A nanobody against a DUF1488 protein

A glutamate sits on a strand of the target, a DUF1488 domain-containing protein from the Sinorhizobium/Ensifer group, where an arginine and a serine of the starting nanobody converge on it. Around it lie exposed backbone, a partly hydrophobic helical surface and a pair of arginines. The structures and outcomes here are computed rather than measured, so every effect on binding is a prediction.

Target sequence: MTKKLDWIVSAAVRYHGVTFSVPRPGRHDEILRPLYQLNAAAAVNGEEGFLTRTGHFLDRREAKRLAVEAGQFRKSARPETDELYTEDLW

Starting nanobody: QVQLQESGGGLVQPGGSLRLSCAASGDTSRIRSWGWYRQAPGHQRELVAVKRISGFEIYTESVKGRFTISRDNARKMVYLQMNSLKPEDTAVYYCNALPYYRSGYNPDDYGYWGQGTQVTVSS

In silico complex, binder last:
């Protein structure tokens, strides 16, 4: 039986073990703006990344590798780097 | 490892403007947030402005509409444009760079700091 591949499903921010996310086609500012109202430190210091289908948090570099492997990466006007941005997905 | 050096501070009259610069050296490829903080004598260091790698900008309420943070990635520079300066803006201003999260570190205490540049606003 072939194991299903994992893939990116949400933009996410993680702070002290808590993950805040918005599903596609959401972007990080949709998390950070309300988060700043609730916990300014989380909005300032939280790590931007992505949430996978299987519930894993990946930073932008880990997420870039997964998005490429999963066929989710799309060429965009943004210069390509080793970091994933929501513009590269949706 | 990243080193930060601020410049552009000085003495200015109320209502004046200054532009602070922060030069970064070292490997900045792993920085996920840039910021400016300030500390007046007898006070705790406070956030002034942050620019997240996503482009999201955060400003403390007292500087909204007056201060603007910006980045020049090619030159490894971060700027703080300060307009309509007030005596209460008098402080040492510090540049900050926050690297990727690493397991076992407190994100509130982790980061690179410059040595600061003095801004004095007096009539």
């Amino acid at each position: 039986m072939t194991k299903k591949l994992d893939w990116i499903v949400s933009a996410a921010v993680r702070y002290h073990g808590v993950t805040f996310s918005v599903p596609r086609p959401g972007r990080h500012d949709e998390i950070l703006r309300p988060l700043y109202q609730l916990n300014a430190a989380a909005a300032v210091n939280g790590e931007e990344g992505f949430l996978t289908r299987t519930g894993h948090f990946l930073d932008r570099r880990e997420a870039k590798r997964l998005a490429v492997e999963a066929g989710q990466f799309r060429k965009s006007a943004r210069p390509e780097t080793d970091e994933l941005y929501t513009e590269d997905l949706w | 490892q990243v080193q930060l050096q601020e410049s552009g501070g000085g003495l200015v009259q109320p209502g004046g403007s200054l532009r602070l610069s922060c030069a970064a050296s070292g490997d900045t490829s792993r920085i996920r947030s840039w910021g400016w903080y300030r500390q007046a004598p007898g006070h705790q260091r406070e956030l002034v402005a942050v620019k997240r790698i996503s482009g999201f900008e955060i400003y403390t309420e007292s500087v909204k509409g007056r201060f603007t943070i910006s980045r020049d990635n090619a030159r490894k520079m971060v700027y703080l444009q300060m307009n309509s300066l007030k005596p209460e803006d008098t402080a040492v201003y510090y540049c900050n760079a926050l690297p990727y999260y690493r397991s076992g570190y407190n994100p509130d205490d982790y980061g690179y700091w410059g040595q600061g540049t003095q801004v004095t606003v007096s009539s």

Numbering runs sequentially along each chain and follows no antibody scheme. All replacements are in the binder, and each step is compared with the working design, the best so far.

The first step is I53P, in CDR2, where the isoleucine rests against target R60 and Y85. The replacement is predicted to be strongly advantageous and enters the working design. Proline keeps the contact with R60 and trades Y85 for the strand glutamate, E48. Its ring restricts the backbone, which may hold the loop in a shape suited to this surface.

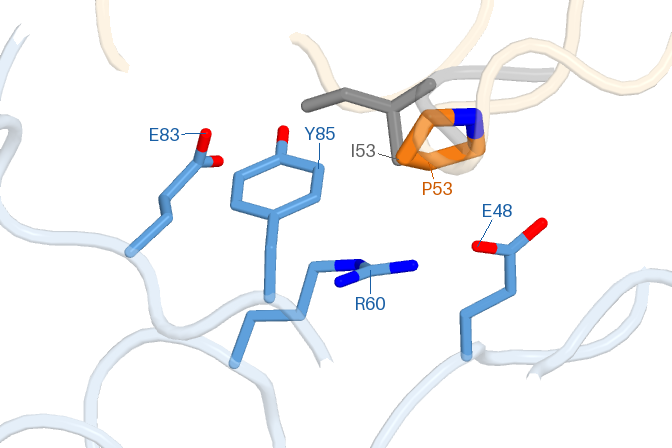
I53P beside target E48, R60, E83 and Y85, with the old side chain gray, the new one orange and target residues blue. Only one of the repeated predictions is pictured each time, with dashes for its possible hydrogen bonds; the text counts only contacts that most of the models share.

In S33N/S54G/I58T, binder S33 has no lasting partner, S54 touches target H28 and hydrogen-bonds to E48 through backbone and side chain, and binder I58 covers target Y36, A43 and V44. The set is predicted to be severely damaging and is dropped. The variant cannot be placed reliably on the target. Loss of the serine hydroxyl, a looser loop and reduced hydrophobic cover could each contribute.

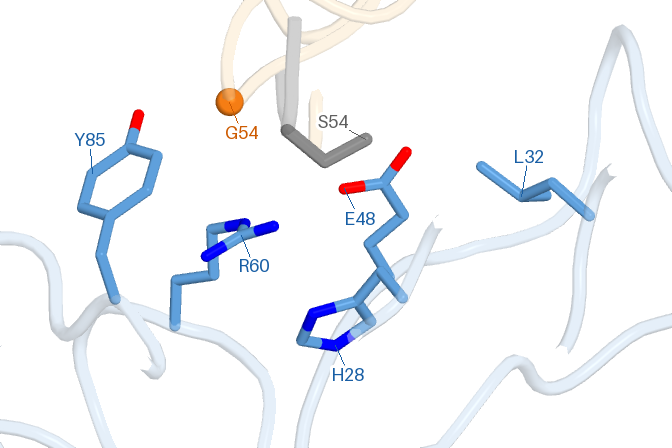
S54G, overlaid on the working design's pose, with target H28, L32, E48, R60 and Y85.

T28I/R30N/R32K/P53S spans CDR1 and CDR2. T28 makes no stable contact, R30 lies near the like charge of target R61, R32 hydrogen-bonds to the target backbone at N45 and G46, and P53 meets target E48 and R60. The predicted effect is damaging, so the working design stands. N30 gains a hydrogen bond to R61, and S53 bonds to E48 and R60, but K32 only brushes its neighbors. The new bonds apparently fail to repay what is lost.

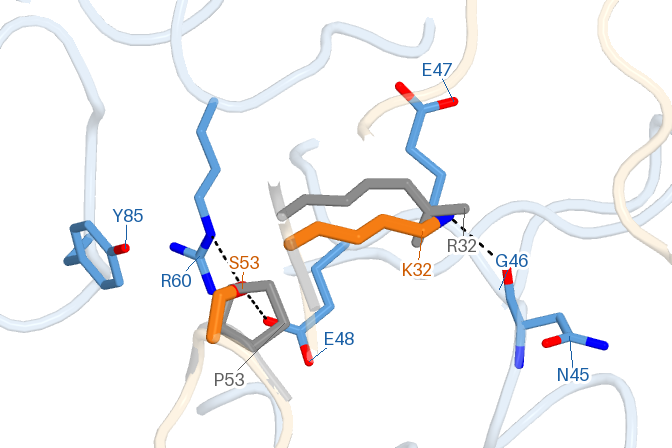
P53S and R32K with target N45, G46, E47, E48, R60 and Y85.

R30N/W34M/S103E/Y105A replaces the arginine near target R61 along with three residues that make no regular contact. This combination is predicted to be advantageous, and all four replacements carry forward. N30 just grazes R61, and binder L98 loses touch with target N45. Relief of charge repulsion is a plausible cause, though it cannot be separated from the other changes.

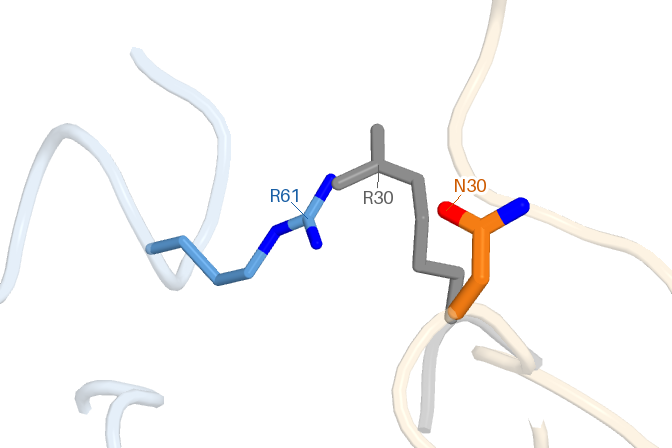
R30N beside target R61.

Next comes V50T/R52K/F56Q/D108N. V50 touches target V44, while R52 forms a salt bridge with target E48 and hydrogen-bonds to the backbone of A43, V44 and G46. Binder F56 lies on target D29, L32 and R33, and binder D108 bonds to target Y15, H16 and N45. Predicted to be severely damaging, the set is discarded. No dependable bound structure emerges. Lysine keeps the charge but lacks arginine's broad array of hydrogen-bond donors, one of several possible causes.

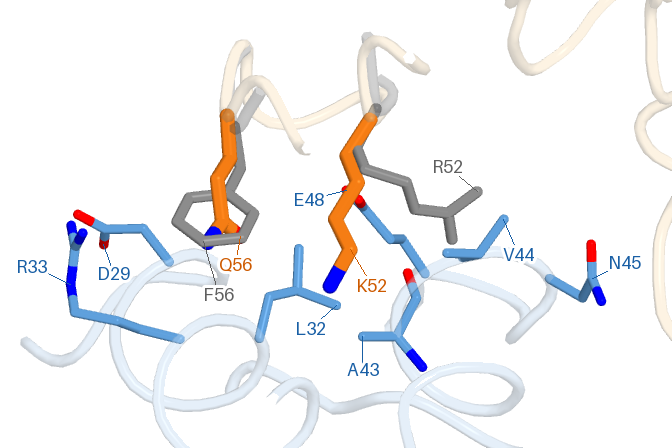
R52K and F56Q, overlaid on the working design's pose, with target D29, L32, R33, A43, V44, N45 and E48.

F56K changes only the ring lying against target D29, L32 and R33. It is predicted to be severely damaging, and phenylalanine stays. The variant's position on the target is uncertain. Probably this helix favors a broad nonpolar partner, whereas lysine offers a narrow chain and brings positive charge toward R33.

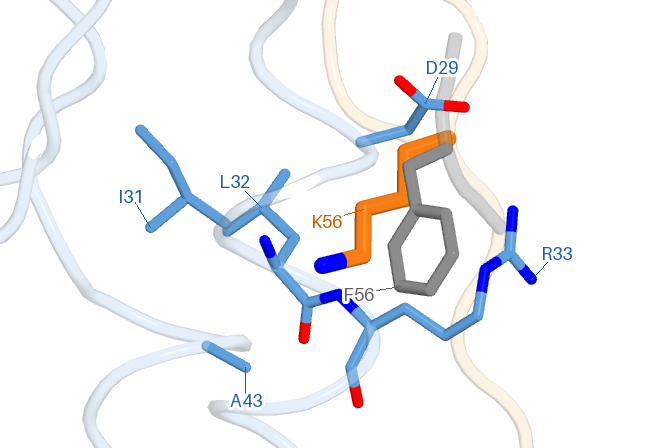
F56K, overlaid on the working design's pose, with target D29, I31, L32, R33 and A43.

Y101S/R102A/D109S falls in CDR3, and of these residues only Y101 has a steady partner, target E47. The step is predicted to be tolerated, with no clear gain, and is not adopted. S101 makes only slight contact with E47, suggesting that the aromatic ring contributes little.

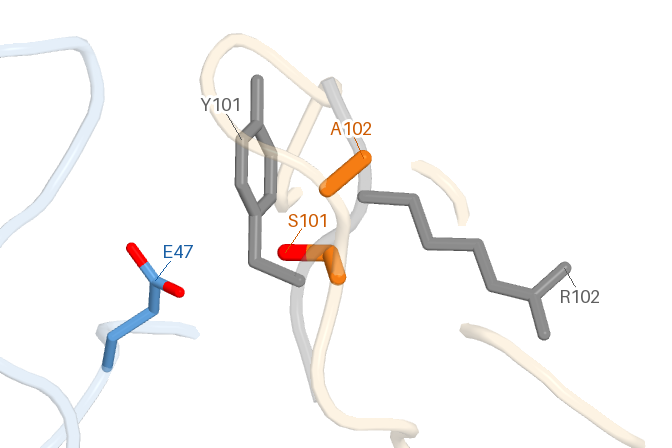
Y101S and R102A with target E47.

In N30T/Y59D/Y100K/D108E, N30 grazes target R61 and the backbone of Y59 bonds to target Y36. Y100 lies against target D59, R61 and E83, hydrogen-bonding to the last, and D108 bonds to target Y15, H16 and N45. The result is predicted to be damaging and is set aside. K100 forms a salt bridge with target D59, but E108 disengages, and binder R32 leaves its backbone partners for a salt bridge with E83, close to R61. The new ion pairs seem not to compensate for the disrupted hydrogen bonds.

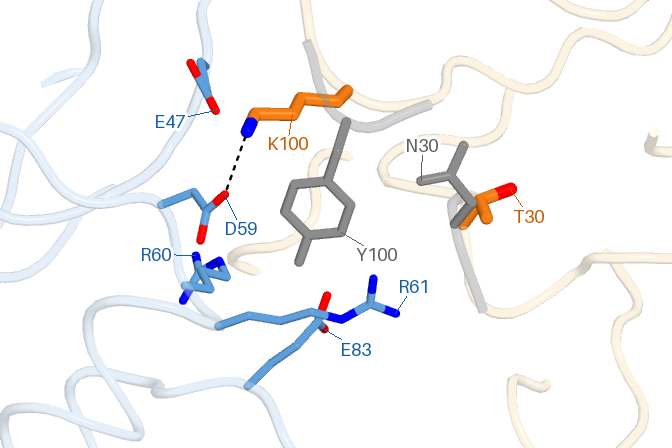
Y100K and N30T with target E47, D59, R60, R61 and E83.

V50I enlarges a side chain that touches target V44. The prediction is that it is tolerated without benefit, so valine remains. Isoleucine still meets V44, but binder L47 and R52 no longer nestle against that residue, so the extra bulk may simply redistribute the packing.

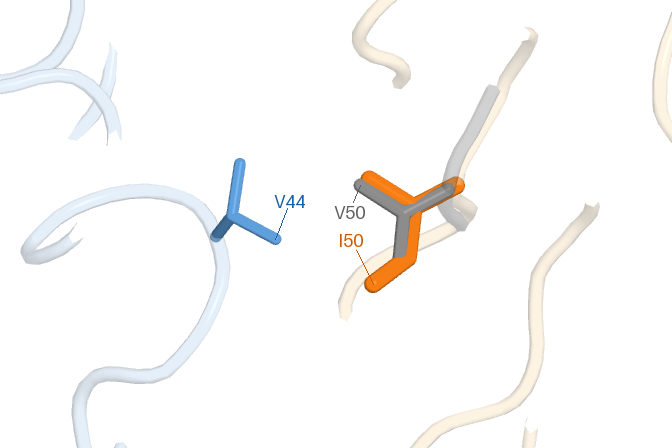
V50I beside target V44.

R32F/N106G/P107L/D108G alters the arginine bonded to the target backbone at N45 and G46, together with a CDR3 stretch that meets target Y15, H16 and N45. This is predicted to be severely damaging and is not kept. The nanobody adopts a different pose, with F32 against target Y85 and all three new CDR3 residues out of steady contact. Removing polar anchors from two loops at once may explain the move.

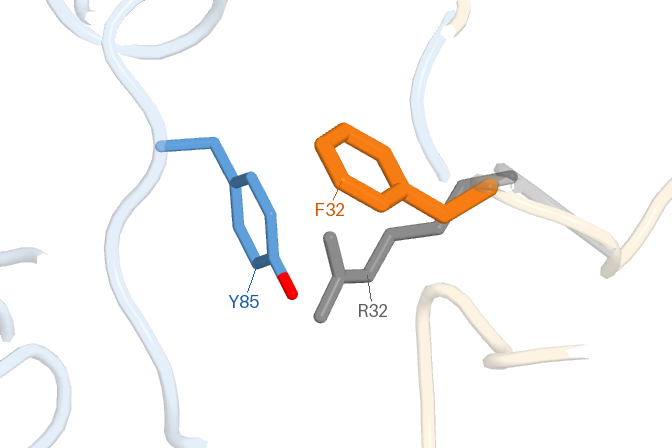
R32F with target Y85, the earlier binder overlaid on the variant's pose.

R32T/R52F/P53K/S54R replaces the same CDR1 arginine and the three CDR2 residues gathered around target E48. The predicted effect is severely damaging, leaving the working design unchanged. There is no trustworthy pose to inspect, but E48 presumably loses its usual salt bridge and hydrogen bonding while larger side chains crowd the loop.

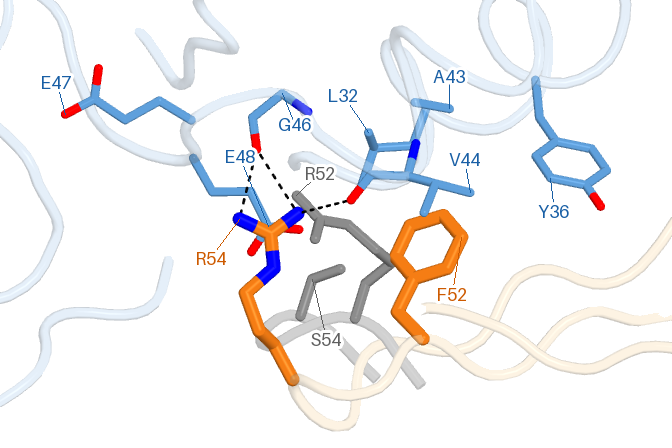
R52F and S54R with target L32, Y36, A43, V44, G46, E47 and E48.

R32H isolates that CDR1 arginine, which bonds to target N45 and G46 and leans on E47. Histidine is predicted to be tolerated, leaving the design about level, and is not carried forward. It only skims G46, while binder Y101 picks up a hydrogen bond to the N45 backbone, perhaps offsetting the loss.

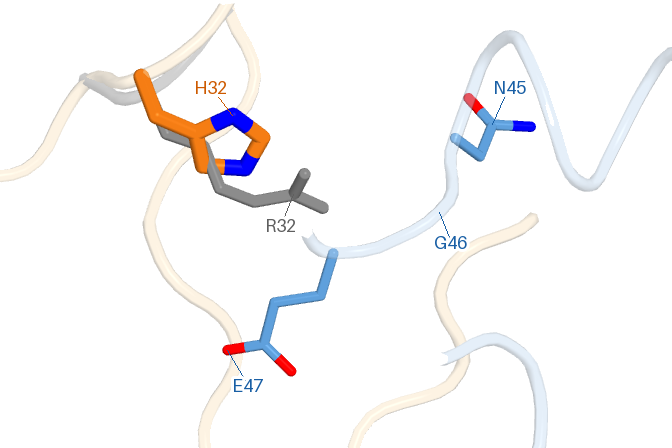
R32H with target N45, G46 and E47.

In T28I/Y101S/G111A, only Y101 starts with a regular contact, against target E47. The step is predicted to be advantageous, and all three replacements join the working design. S101 hydrogen-bonds to E47, the backbone of binder S29 bonds to target R61, and binder L98 regains target N45. Meanwhile P107 leaves target Y15 and H16, and D108 gives up its bond to N45. Since Y101S brings no gain in its earlier combination, I28 or A111 may help by shaping the loops, though neither holds a target contact.

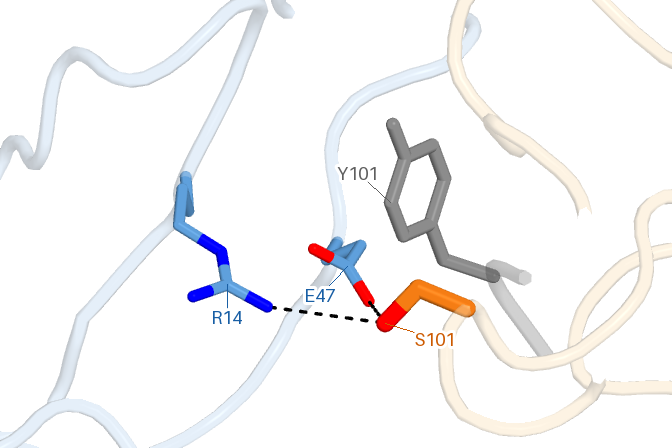
Y101S with target R14 and E47.

L98S shortens the CDR3 leucine resting on target N45. It is predicted to be damaging, and leucine is retained. Serine makes no stable contact, and although binder N30 gains a bond to target R61, binder R32, L47 and Y100 lose their packing against target E47, V44 and D59, respectively. Leucine's bulk may help seat the wider interface.

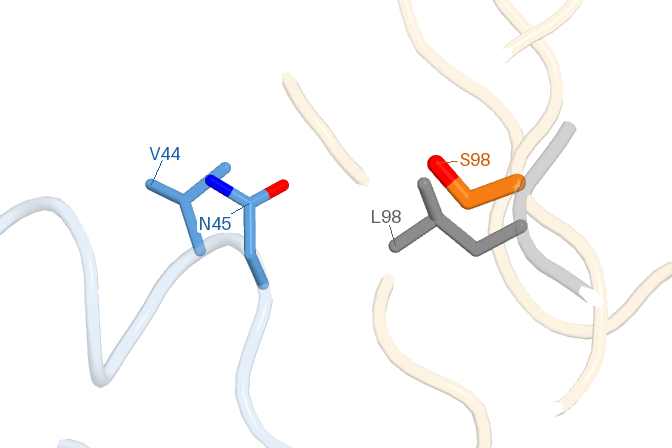
L98S with target V44 and N45.

P53S, now alone, removes the proline that meets target E48 and R60. This replacement is predicted to be damaging, so proline stays. Serine lies against target R60 and Y85, as the original isoleucine does, and the bond from binder S29 to target R61 disappears. With both a bulkier and a smaller residue faring worse, proline's advantage probably comes from its ring geometry.

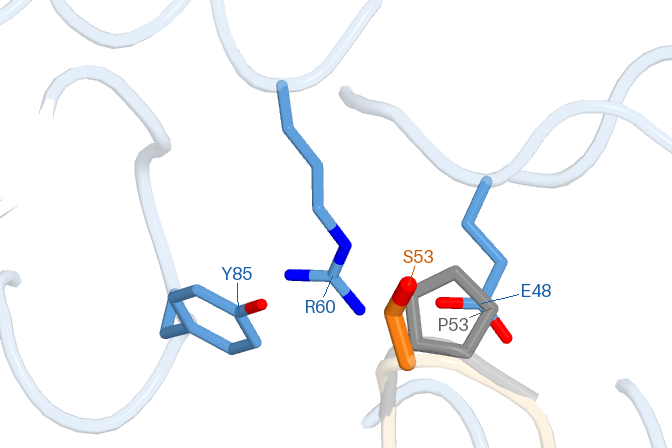
P53S with target E48, R60 and Y85.

S29R/R32P/P53Y changes the serine whose backbone bonds to target R61, the arginine at target N45 and G46, and the proline at target E48 and R60. The combination is predicted to be severely damaging and is dropped. The pose shifts, leaving R29 without a partner, P32 faintly touching N45, and Y53 grazing target E83 and Y85. Adding a proline to one loop and removing one from another may reshape both.

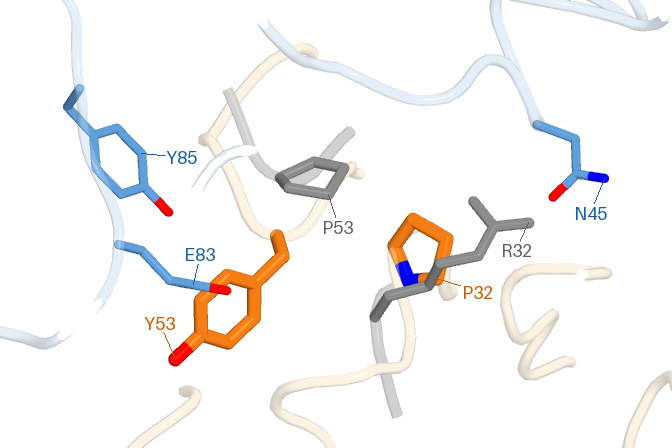
R32P and P53Y with target N45, E83 and Y85, the earlier binder overlaid on the variant's pose.

In F56M/L98D/R102E/D108S, F56 covers target D29, L32 and R33, L98 meets target N45, R102 is unengaged, and D108 holds target Y15 and H16. Together the replacements are predicted to be severely damaging, and none is kept. M56 retains L32 and R33 but loses D29, D98 scarcely reaches N45, E102 brushes target R61, and S108 settles against N45. Binder R32 also loses its bonds to the target backbone, so several losses probably accumulate.

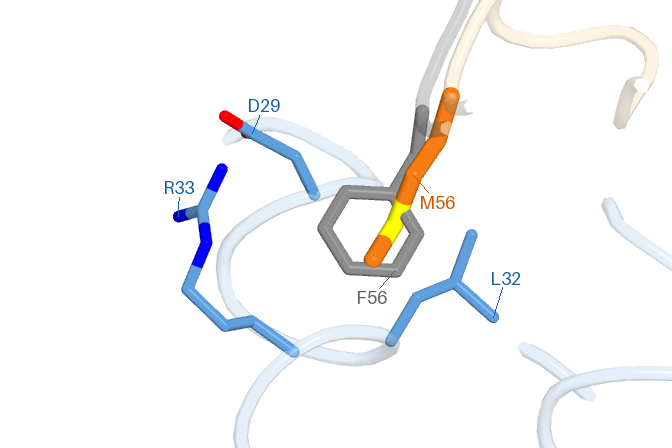
F56M with target D29, L32 and R33.

E103R/P107A/D109E involves the unengaged E103, the proline now against target E47, and an aspartate now bonded to target H16. It is predicted to be tolerated, with no clear change, and is not adopted. None of the new side chains holds a contact, which suggests that those of P107 and D109 are dispensable.

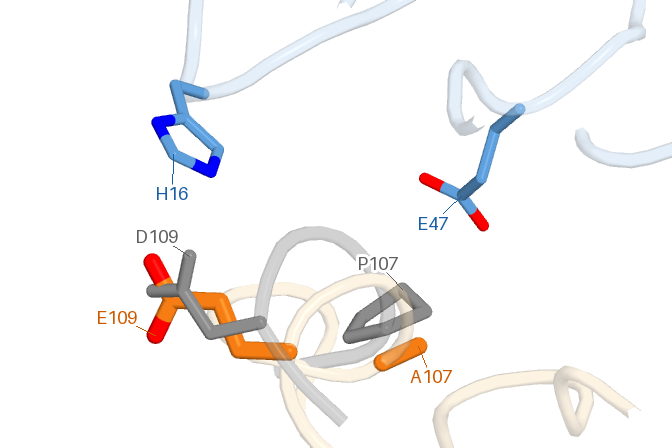
P107A and D109E with target H16 and E47.

The best design overall is T28I/R30N/W34M/I53P/Y101S/S103E/Y105A/G111A, predicted to be far better than the start and modeled with a confident interface.

Final sequence: QVQLQESGGGLVQPGGSLRLSCAASGDISNIRSMGWYRQAPGHQRELVAVKRPSGFEIYTESVKGRFTISRDNARKMVYLQMNSLKPEDTAVYYCNALPYSREGANPDDYAYWGQGTQVTVSS

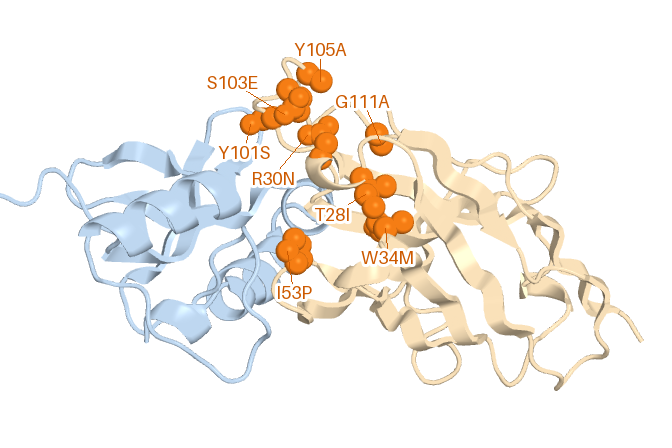
The whole final complex, with the target pale blue, the binder pale orange and side chains that differ from the start as orange spheres.

The predictions favor an interface built on CDR2. Single replacements give the clearest evidence: proline at binder position 53 beside target E48 and R60, phenylalanine rather than lysine at 56 against the helix bearing L32, and, in CDR3, leucine rather than serine at 98 against target N45. The models also support R52 and S54 as polar partners for target E48, hydrophobic I58 over target Y36 and V44, Y100 at target E83, and D108 at target Y15 and H16, although these residues are changed only in groups.

There is more freedom at binder position 32, which accepts histidine, at 50, which accepts isoleucine, and at 101 to 103, 107 and 109. A neutral residue at 30 and a serine at 101 belong to favored combinations without being proven causes. The predictions argue against stripping nonpolar bulk from 56 or 98, giving up the proline at 53, or removing several hydrogen-bonding anchors together and, more tentatively, against placing positive charge beside target R61.